# Side-chain changes in a minibinder against an alphaproteobacterial response regulator

The target was a response regulator from Alphaproteobacteria, possibly a single domain of the full protein.

Target sequence: MKVLVLEDDELLASLLAEELSEAGYEVLGPAETVAGAFGIIAQGQMPDLALVDIRLRYGSRGTEFVKEARERFDFPCIFVSAEASEAFLHRHLALGYIGKPYPPAHIVECVAMAEEMIEGRQPERIPEGFHLFA

Starting minibinder sequence: STFFEFYQALADKDFDRARQILKDIEKSKDPKLRALYRIGKVVLKKGGKVETYERALYLSKDEVN

In silico complex, binder last:
């Protein structure tokens, strides 16, 4: 499964990528900007899932990426957010959100749950720290 | 501890020792050493700075504590 990571904290993004890669996922990017994320897709690397930090550098918003991606592509998204209210405001665009701060290893459980849902299965449990949207 | 040994290798800028420490734990099944292995690889790729290691440990504290 190919996972696009949109996160502007380079160290955190690298730690997430290492966790996901060790678990057997292919990581696209990580991308630091909305433009960078779409650039990856334009180069022919289509994700199966995107992990999207809502707040990015220079006032940019990951919700901008998700809004456009939902119109153009079929892959689902998971938000990463320090603010539950901001994630909830855009709840129609994503499977759910992961609250910041989170340990990078926690992301593997969240991606595994999303993989089950993508494959048409019901997840057995919701990982702690993941907030599924109805 | 192995975490302190890795810290000391970075502080001494002894990157051969830092890489050897990671090699020695590469196949460990101890969850804390698995985390050290992943963290250490990222830290060395980013220049092997102690400050990077400290920040990575903080970000990963639930795995390493």
């Amino acid at each position: 499964m190919k996972v696009l990571v949109l996160e502007d904290d380079e160290l955190l993004a690298s730690l997430l990528a290492e966790e996901l890669s060790e678990a057997g996922y292919e990581v696209l990017g990580p991308a630091e900007t909305v433009a960078g994320a779409f650039g990856i897709i334009a180069q022919g690397q289509m994700p199966d899932l995107a992990l999207v930090d809502i707040r990015l550098r220079y006032g940019s918003r990951g919700t901008e990426f998700v809004k456009e991606a939902r119109e153009r592509f079929d892959f689902p998204c998971i938000f990463v957010s320090a603010e539950a209210s901001e994630a909830f405001l855009h709840r129609h665009l994503a499977l759910g959100y992961i609250g910041k701060p989170y340990p990078p290893a926690h992301i593997v459980e969240c991606v595994a749950m999303a993989e089950e849902m993508i494959e048409g299965r019901q997840p057995e449990r919701i990982p702690e720290g993941f907030h599924l949207f109805a | 501890s192995t975490f302190f040994e890795f810290y000391q290798a970075l502080a001494d800028k002894d990157f051969d020792r830092a890489r050897q420490i990671l090699k020695d734990i590469e196949k460990s099944k101890d969850p804390k050493l698995r985390a050290l292995y992943r963290i250490g690889k990222v830290v060395l790729k980013k220049g092997g700075k102690v400050e990077t290691y400290e920040r990575a440990l903080y970000l990963s504290k639930d795995e390493v504590n």

All structures and outcomes were computed rather than measured, so every effect on binding is a prediction.

## 1. Arg34 to Asn and Ile39 to Tyr

Changing Arg34 to Asn and Ile39 to Tyr, both in binder helix 3, gave a variant that ranked far worse than the starting design. Arg34 had formed a salt bridge with the target's Glu22, and Ile39 had only grazed its Leu15. The variant could not be placed reliably on the target. The lost charge, the bulky ring or both may have been responsible. The starting design remained the template, the best design so far and the basis for the next step.

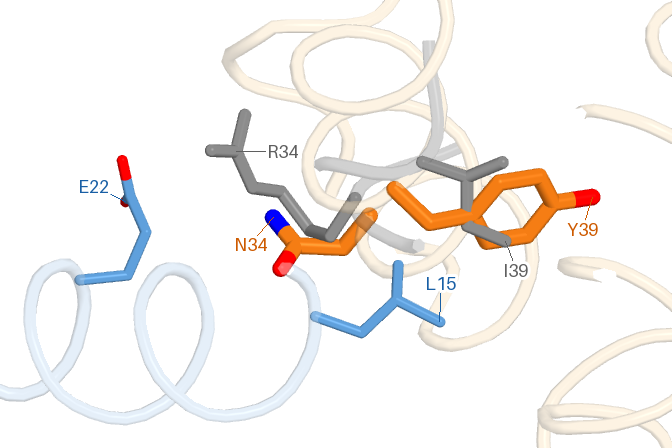
Binder changes Arg34 to Asn and Ile39 to Tyr near target Leu15 and Glu22, with old side chains in gray, new ones in orange and target residues in blue. These views use one predicted model apiece and draw its polar contacts as dashes; some don't hold up in repeat predictions, and the text doesn't count them.

## 2. Arg34 to Gln and Glu63 to Asp

With Arg34 changed to Gln and Glu63, in helix 4, to Asp, the design ranked about the same. Gln34 made no lasting contact, and binder Arg38 also lost its salt bridge to the target's Glu22. Glu63 had lain against target Ala105, close to the like charge of Glu19, whereas the shorter Asp met Pro103 and hydrogen-bonded to the Ala105 backbone. Relief of repulsion may have offset the lost bridges. Neither change was kept.

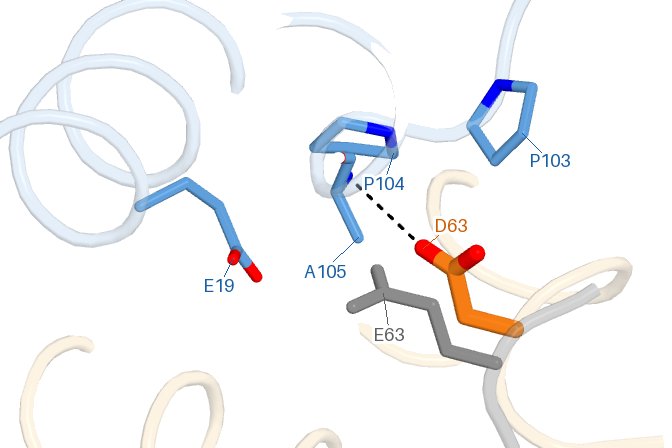
Glu63 to Asp, with target Glu19, Pro103, Pro104 and Ala105.

## 3. Lys41 to Met and Ser60 to Tyr

Lys41 to Met in helix 3, combined with Ser60 to Tyr in helix 4, left the ranking essentially unchanged. Met41 gave up the lysine's salt bridge to target Glu18 and hardly reached that residue. Where Ser60 had only brushed the target's Leu15 and Pro104, Tyr rested against both and against Glu19, to which it also hydrogen-bonded. Binder Leu59 gained contact with Pro104 but lost Leu15. Gains and losses plausibly cancelled, and the template was retained.

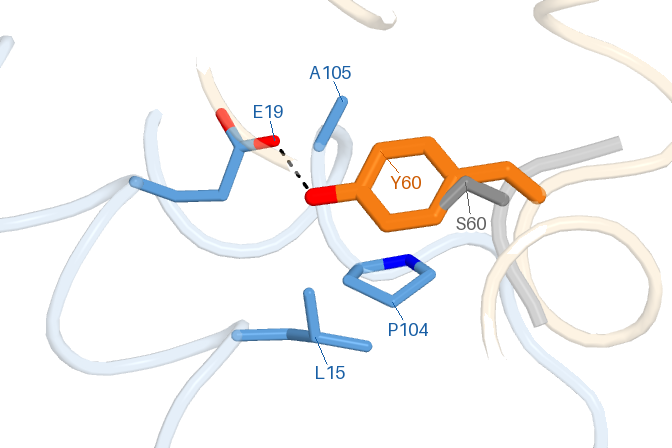
Ser60 to Tyr, with target Leu15, Glu19, Pro104 and Ala105.

## 4. Arg38 to Asn

Replacing Arg38 with Asn in helix 3 made the design rank worse. The arginine had stretched across the target's Glu18, Glu19 and Glu22, forming salt bridges with the latter two. Asn still lay against Glu18 and Glu19 and hydrogen-bonded to Glu19, but no longer reached Glu22. A new bridge from binder Lys45 to Glu18 evidently did not compensate. This acidic patch appeared to suit a long, positive side chain, and Arg38 stayed.

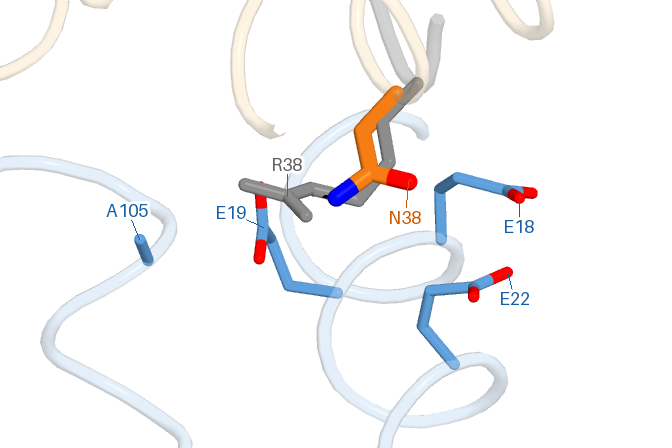
Arg38 to Asn, with target Glu18, Glu19, Glu22 and Ala105.

## 5. Lys49 to Asp

The change of Lys49 to Asp, in a binder loop, made no real difference to the ranking. Neither side chain kept any consistent contact with the target, which probably explains why even a charge reversal was tolerated. The change was not adopted.

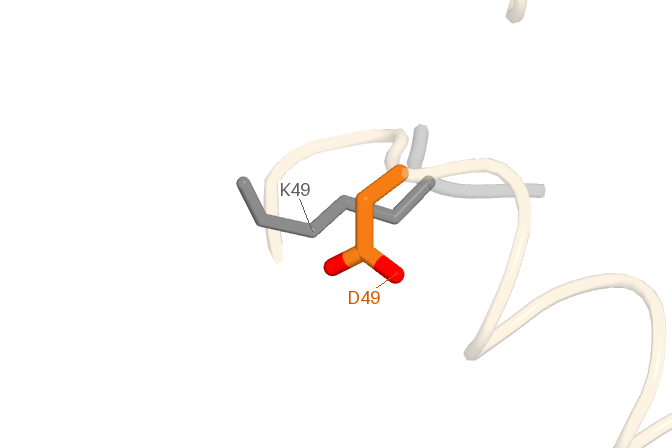
Lys49 to Asp, with no target residue near enough to be drawn.

## 6. Lys41 to Arg

A variant with Lys41 changed to Arg ranked level with the template. Arg preserved the salt bridge to the target's Glu18, although it did not lie as closely along that residue. Either positive side chain seemed adequate here, and Lys was retained.

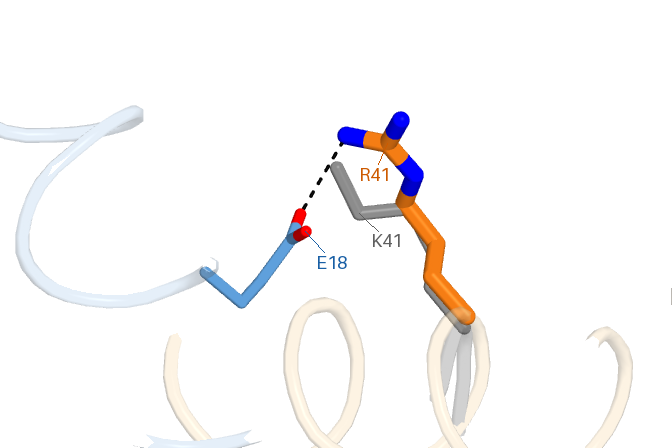
Lys41 to Arg, with target Glu18.

## 7. Ser60 to Met and Glu63 to Arg

When Ser60 was changed to Met and Glu63 to Arg, the design ranked better. Met60 settled against the target's Leu15, Glu19 and Pro104, covering a largely nonpolar surface that serine had scarcely reached. Arg63 kept the contact with target Ala105 and replaced the like-charge encounter with Glu19 by a salt bridge. Both changes made chemical sense, but this step could not divide the credit between them. The variant became the template.

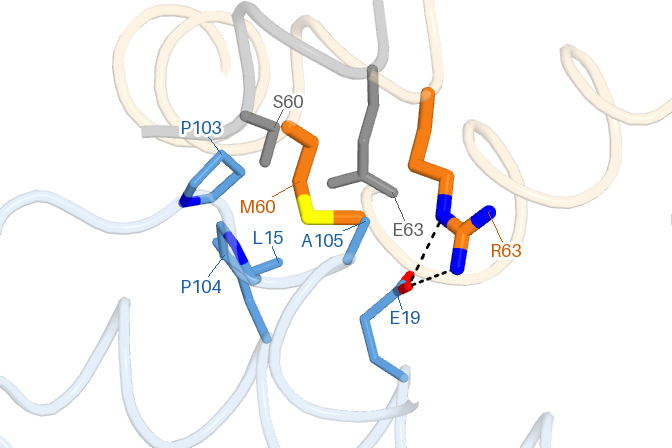
Ser60 to Met and Glu63 to Arg, with target Leu15, Glu19, Pro103, Pro104 and Ala105.

## 8. Lys46 to Leu

Lys46 to Leu, in helix 3, produced a design that ranked better than the template. Leu gave up the lysine's salt bridge to target Glu10 and hydrogen bond to Ser14 while staying against Glu10 and Leu11. Elsewhere, binder Leu59 gained contact with Pro104, and binder Ala56 lost contact with Leu15. A nonpolar neighbour for the target's Leu11 may have been worth more than the polar bonds, which must compete with water. Leu46 was carried forward.

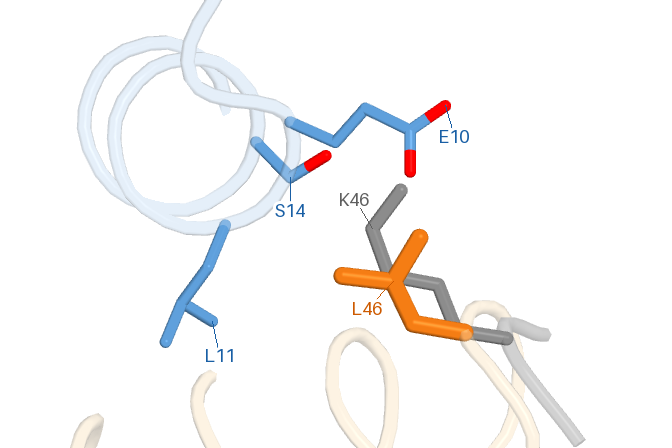
Lys46 to Leu, with target Glu10, Leu11 and Ser14.

## 9. Ala56 to Phe

With Phe in place of Ala56 in helix 4, the design ranked far worse. The alanine's methyl group had sat directly against the target's Leu11, and no dependable binding arrangement emerged for the variant. There was probably no room for an aromatic ring, however well its nonpolar character matched the surface. Ala56 was kept.

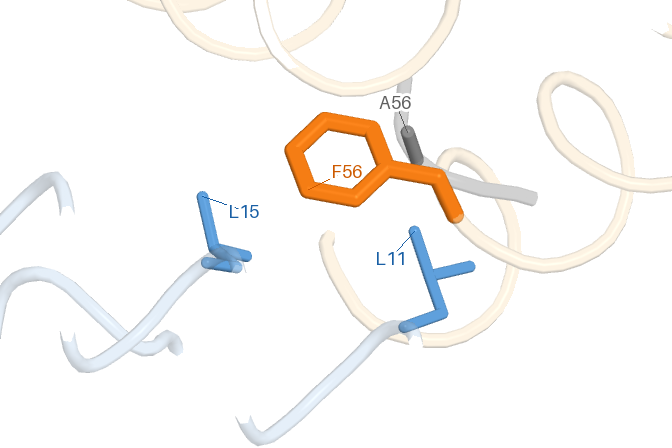
Ala56 to Phe, with target Leu11 and Leu15.

## 10. Asp62 to Glu

Lengthening Asp62 to Glu in helix 4 led to a worse ranking. Asp had lain against the target's Pro103 and hydrogen-bonded to His106, whereas Glu held no stable contact. The salt bridges from binder Arg38 to Glu22 and from binder Arg63 to Glu19 also disappeared. Since the charge was unchanged, the added length probably spoiled the local fit and shifted the binder. The change was discarded.

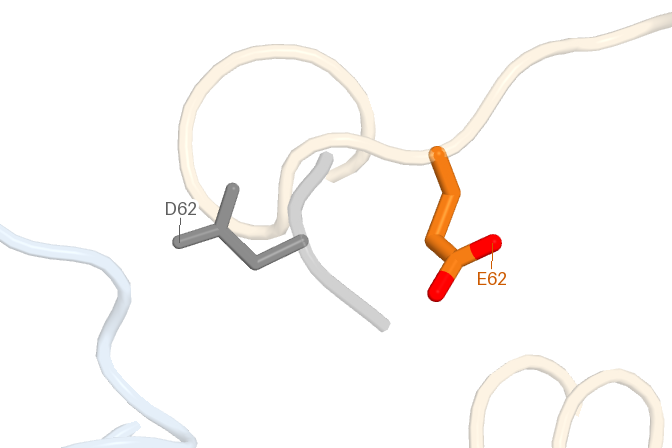
Asp62 to Glu, with the old binder laid onto the new pose and no target residue near enough to be drawn.

## 11. Arg55 to Lys

Exchanging Arg55 for Lys in helix 4 left the design ranked much as before. Like Arg, Lys formed a salt bridge with the target's Asp9 and lay along Leu11. Both offer a hydrocarbon stem ending in a positive charge, which seemed to be what this site required. The template kept Arg55.

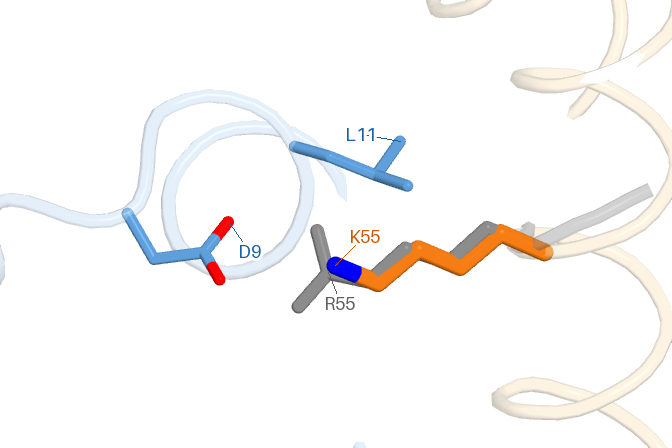
Arg55 to Lys, with target Asp9 and Leu11.

## 12. Arg55 to Gln

The variant in which Arg55 became Gln ranked far worse. In place of the arginine's contacts with target Asp9 and Leu11, the prediction offered no trustworthy complex. Gln is shorter and neutral, so it cannot form a salt bridge. Together with the tolerance of Lys, this suggested that a positive charge within reach of Asp9 was important, and Arg55 remained.

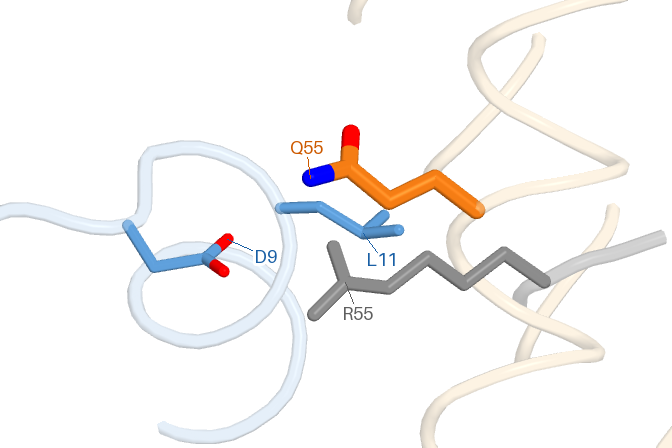
Arg55 to Gln, with target Asp9 and Leu11.

## 13. Met60 to Tyr

Met60 to Tyr ranked worse than the template and was not kept. Tyr met the same target residues, Leu15, Glu19 and Pro104, and added a hydrogen bond to Glu19. However, binder Leu59 lost contact with Leu11 and Leu15, and binder Arg38 lost its bridge to Glu22. The rigid ring may have displaced neighbours that the flexible Met accommodated, consistent with Leu59 also leaving Leu15 in step 3.

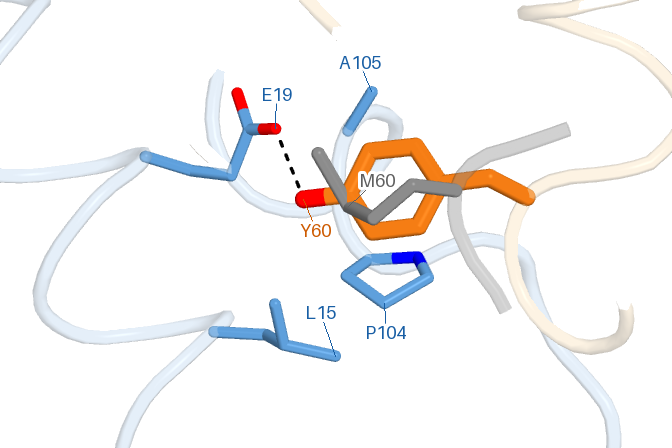
Met60 to Tyr, with target Leu15, Glu19, Pro104 and Ala105.

## 14. Met60 to Gly

Reducing Met60 to Gly made the design rank far worse. The methionine's contacts with target Leu15, Glu19 and Pro104 gave way to a faint touch on Pro103 and Pro104. Binder Leu59 left Leu15, and binder Arg63 lost both Glu19 and Ala105, while binder Val64 picked up target Glu128. Gly probably left a gap and may also have loosened helix 4. Met, intermediate in size between Gly and Tyr, stayed in the template.

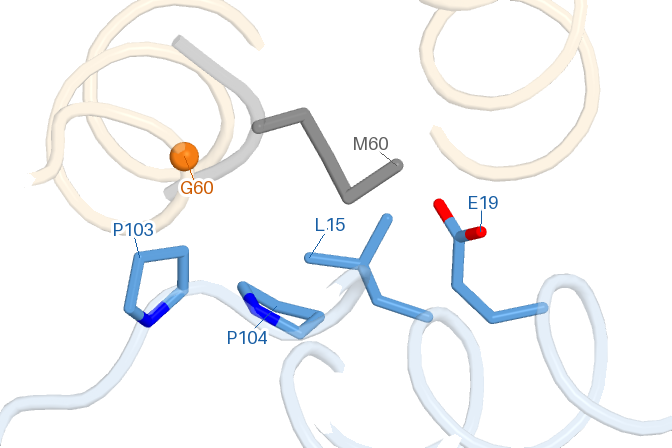
Met60 to Gly, with target Leu15, Glu19, Pro103 and Pro104.

## 15. Lys41 to Val and Leu59 to Asn

Together, Lys41 to Val and Leu59 to Asn ranked far worse, and neither was adopted. Lys41 had bridged to the target's Glu18, and Leu59, in helix 4, had nestled among its Leu11, Leu15 and Pro104. The variant's position on the target was too uncertain to interpret. A polar amide in that nonpolar patch was the likelier cause, since the Glu18 bridge had been lost in step 3 without a net penalty, but neither change was tested alone.

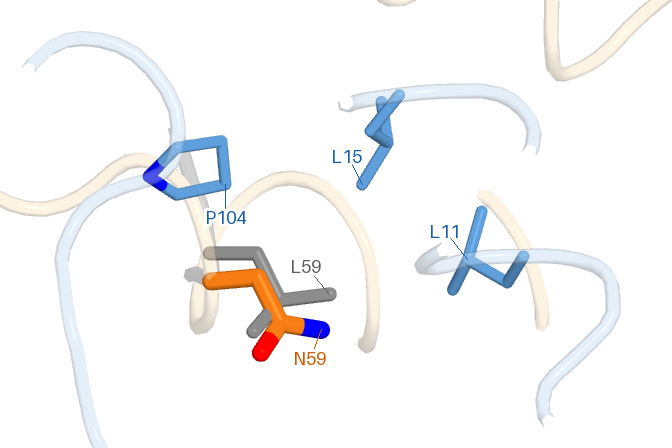
Leu59 to Asn, with target Leu11, Leu15 and Pro104.

## 16. Arg38 to Gln and Ile39 to Arg

Changing Arg38 to Gln and Ile39 to Arg gave a far worse ranking, and the template stood. Arg38 had bridged to the target's Glu19 and Glu22, while Ile39 had lain just within reach of its Leu15. No convincing complex was predicted. Neutralising position 38 had already been costly in step 4, and a charge at position 39 may have disturbed the binder's own packing, though the two effects could not be separated.

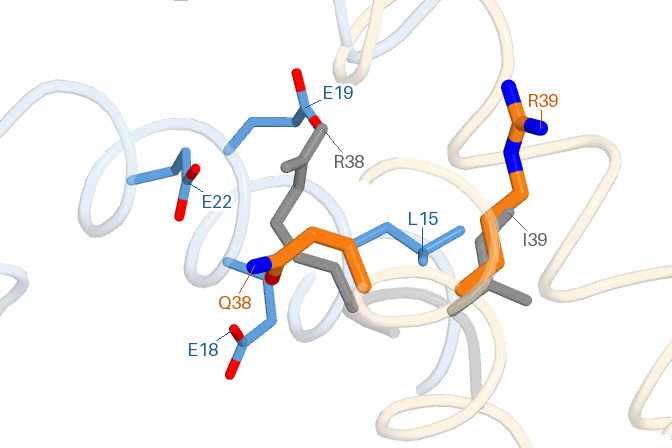
Arg38 to Gln and Ile39 to Arg, with the variant laid onto the earlier design's pose beside target Leu15, Glu18, Glu19 and Glu22.

## The final design and the target's preferences

The best design came from step 8 and combined Lys46 to Leu, Ser60 to Met and Glu63 to Arg. It ranked far better than the starting design, and its interface was predicted with confidence.

Final sequence: STFFEFYQALADKDFDRARQILKDIEKSKDPKLRALYRIGKVVLKLGGKVETYERALYLMKDRVN

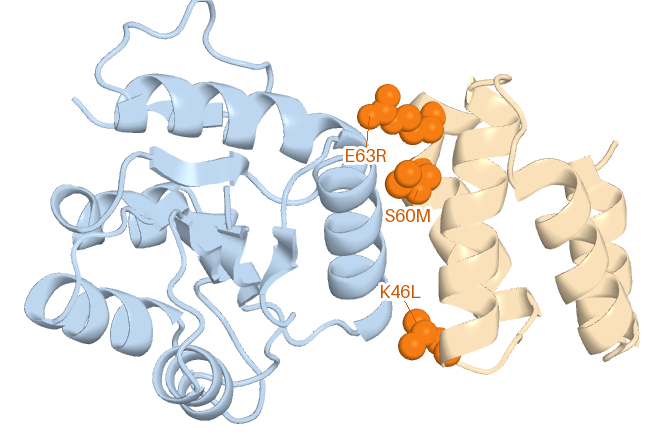
The final complex, with the target in pale blue, the binder in pale orange and side chains that differ from the start as orange spheres.

The predictions favored a nonpolar centre, built from binder helices 3 and 4, over the target's Leu11, Leu15 and Pro104. Leu was preferred to Lys at position 46, Ala to Phe at 56, and Met to Tyr or Gly at 60. Leu59, Val42 and Thr52 completed this surface, although the last two were never varied.

Around that centre, the predictions favored long, positive side chains facing the target's acids: Arg or Lys at 55 for Asp9, Arg38 for Glu19 and Glu22, and probably Arg63 for Glu19. The bridges from binder Arg34 and Lys41 appeared more dispensable, and position 62 suited the short Asp, beside target Pro103 and His106.

The predictions argued against bulk at 56, a ring or a gap in place of Met60, a longer acid at 62, and neutral amides at 38 or 55. On the weaker evidence of paired changes, they also discouraged a polar residue at 59 and a large or charged one at 39.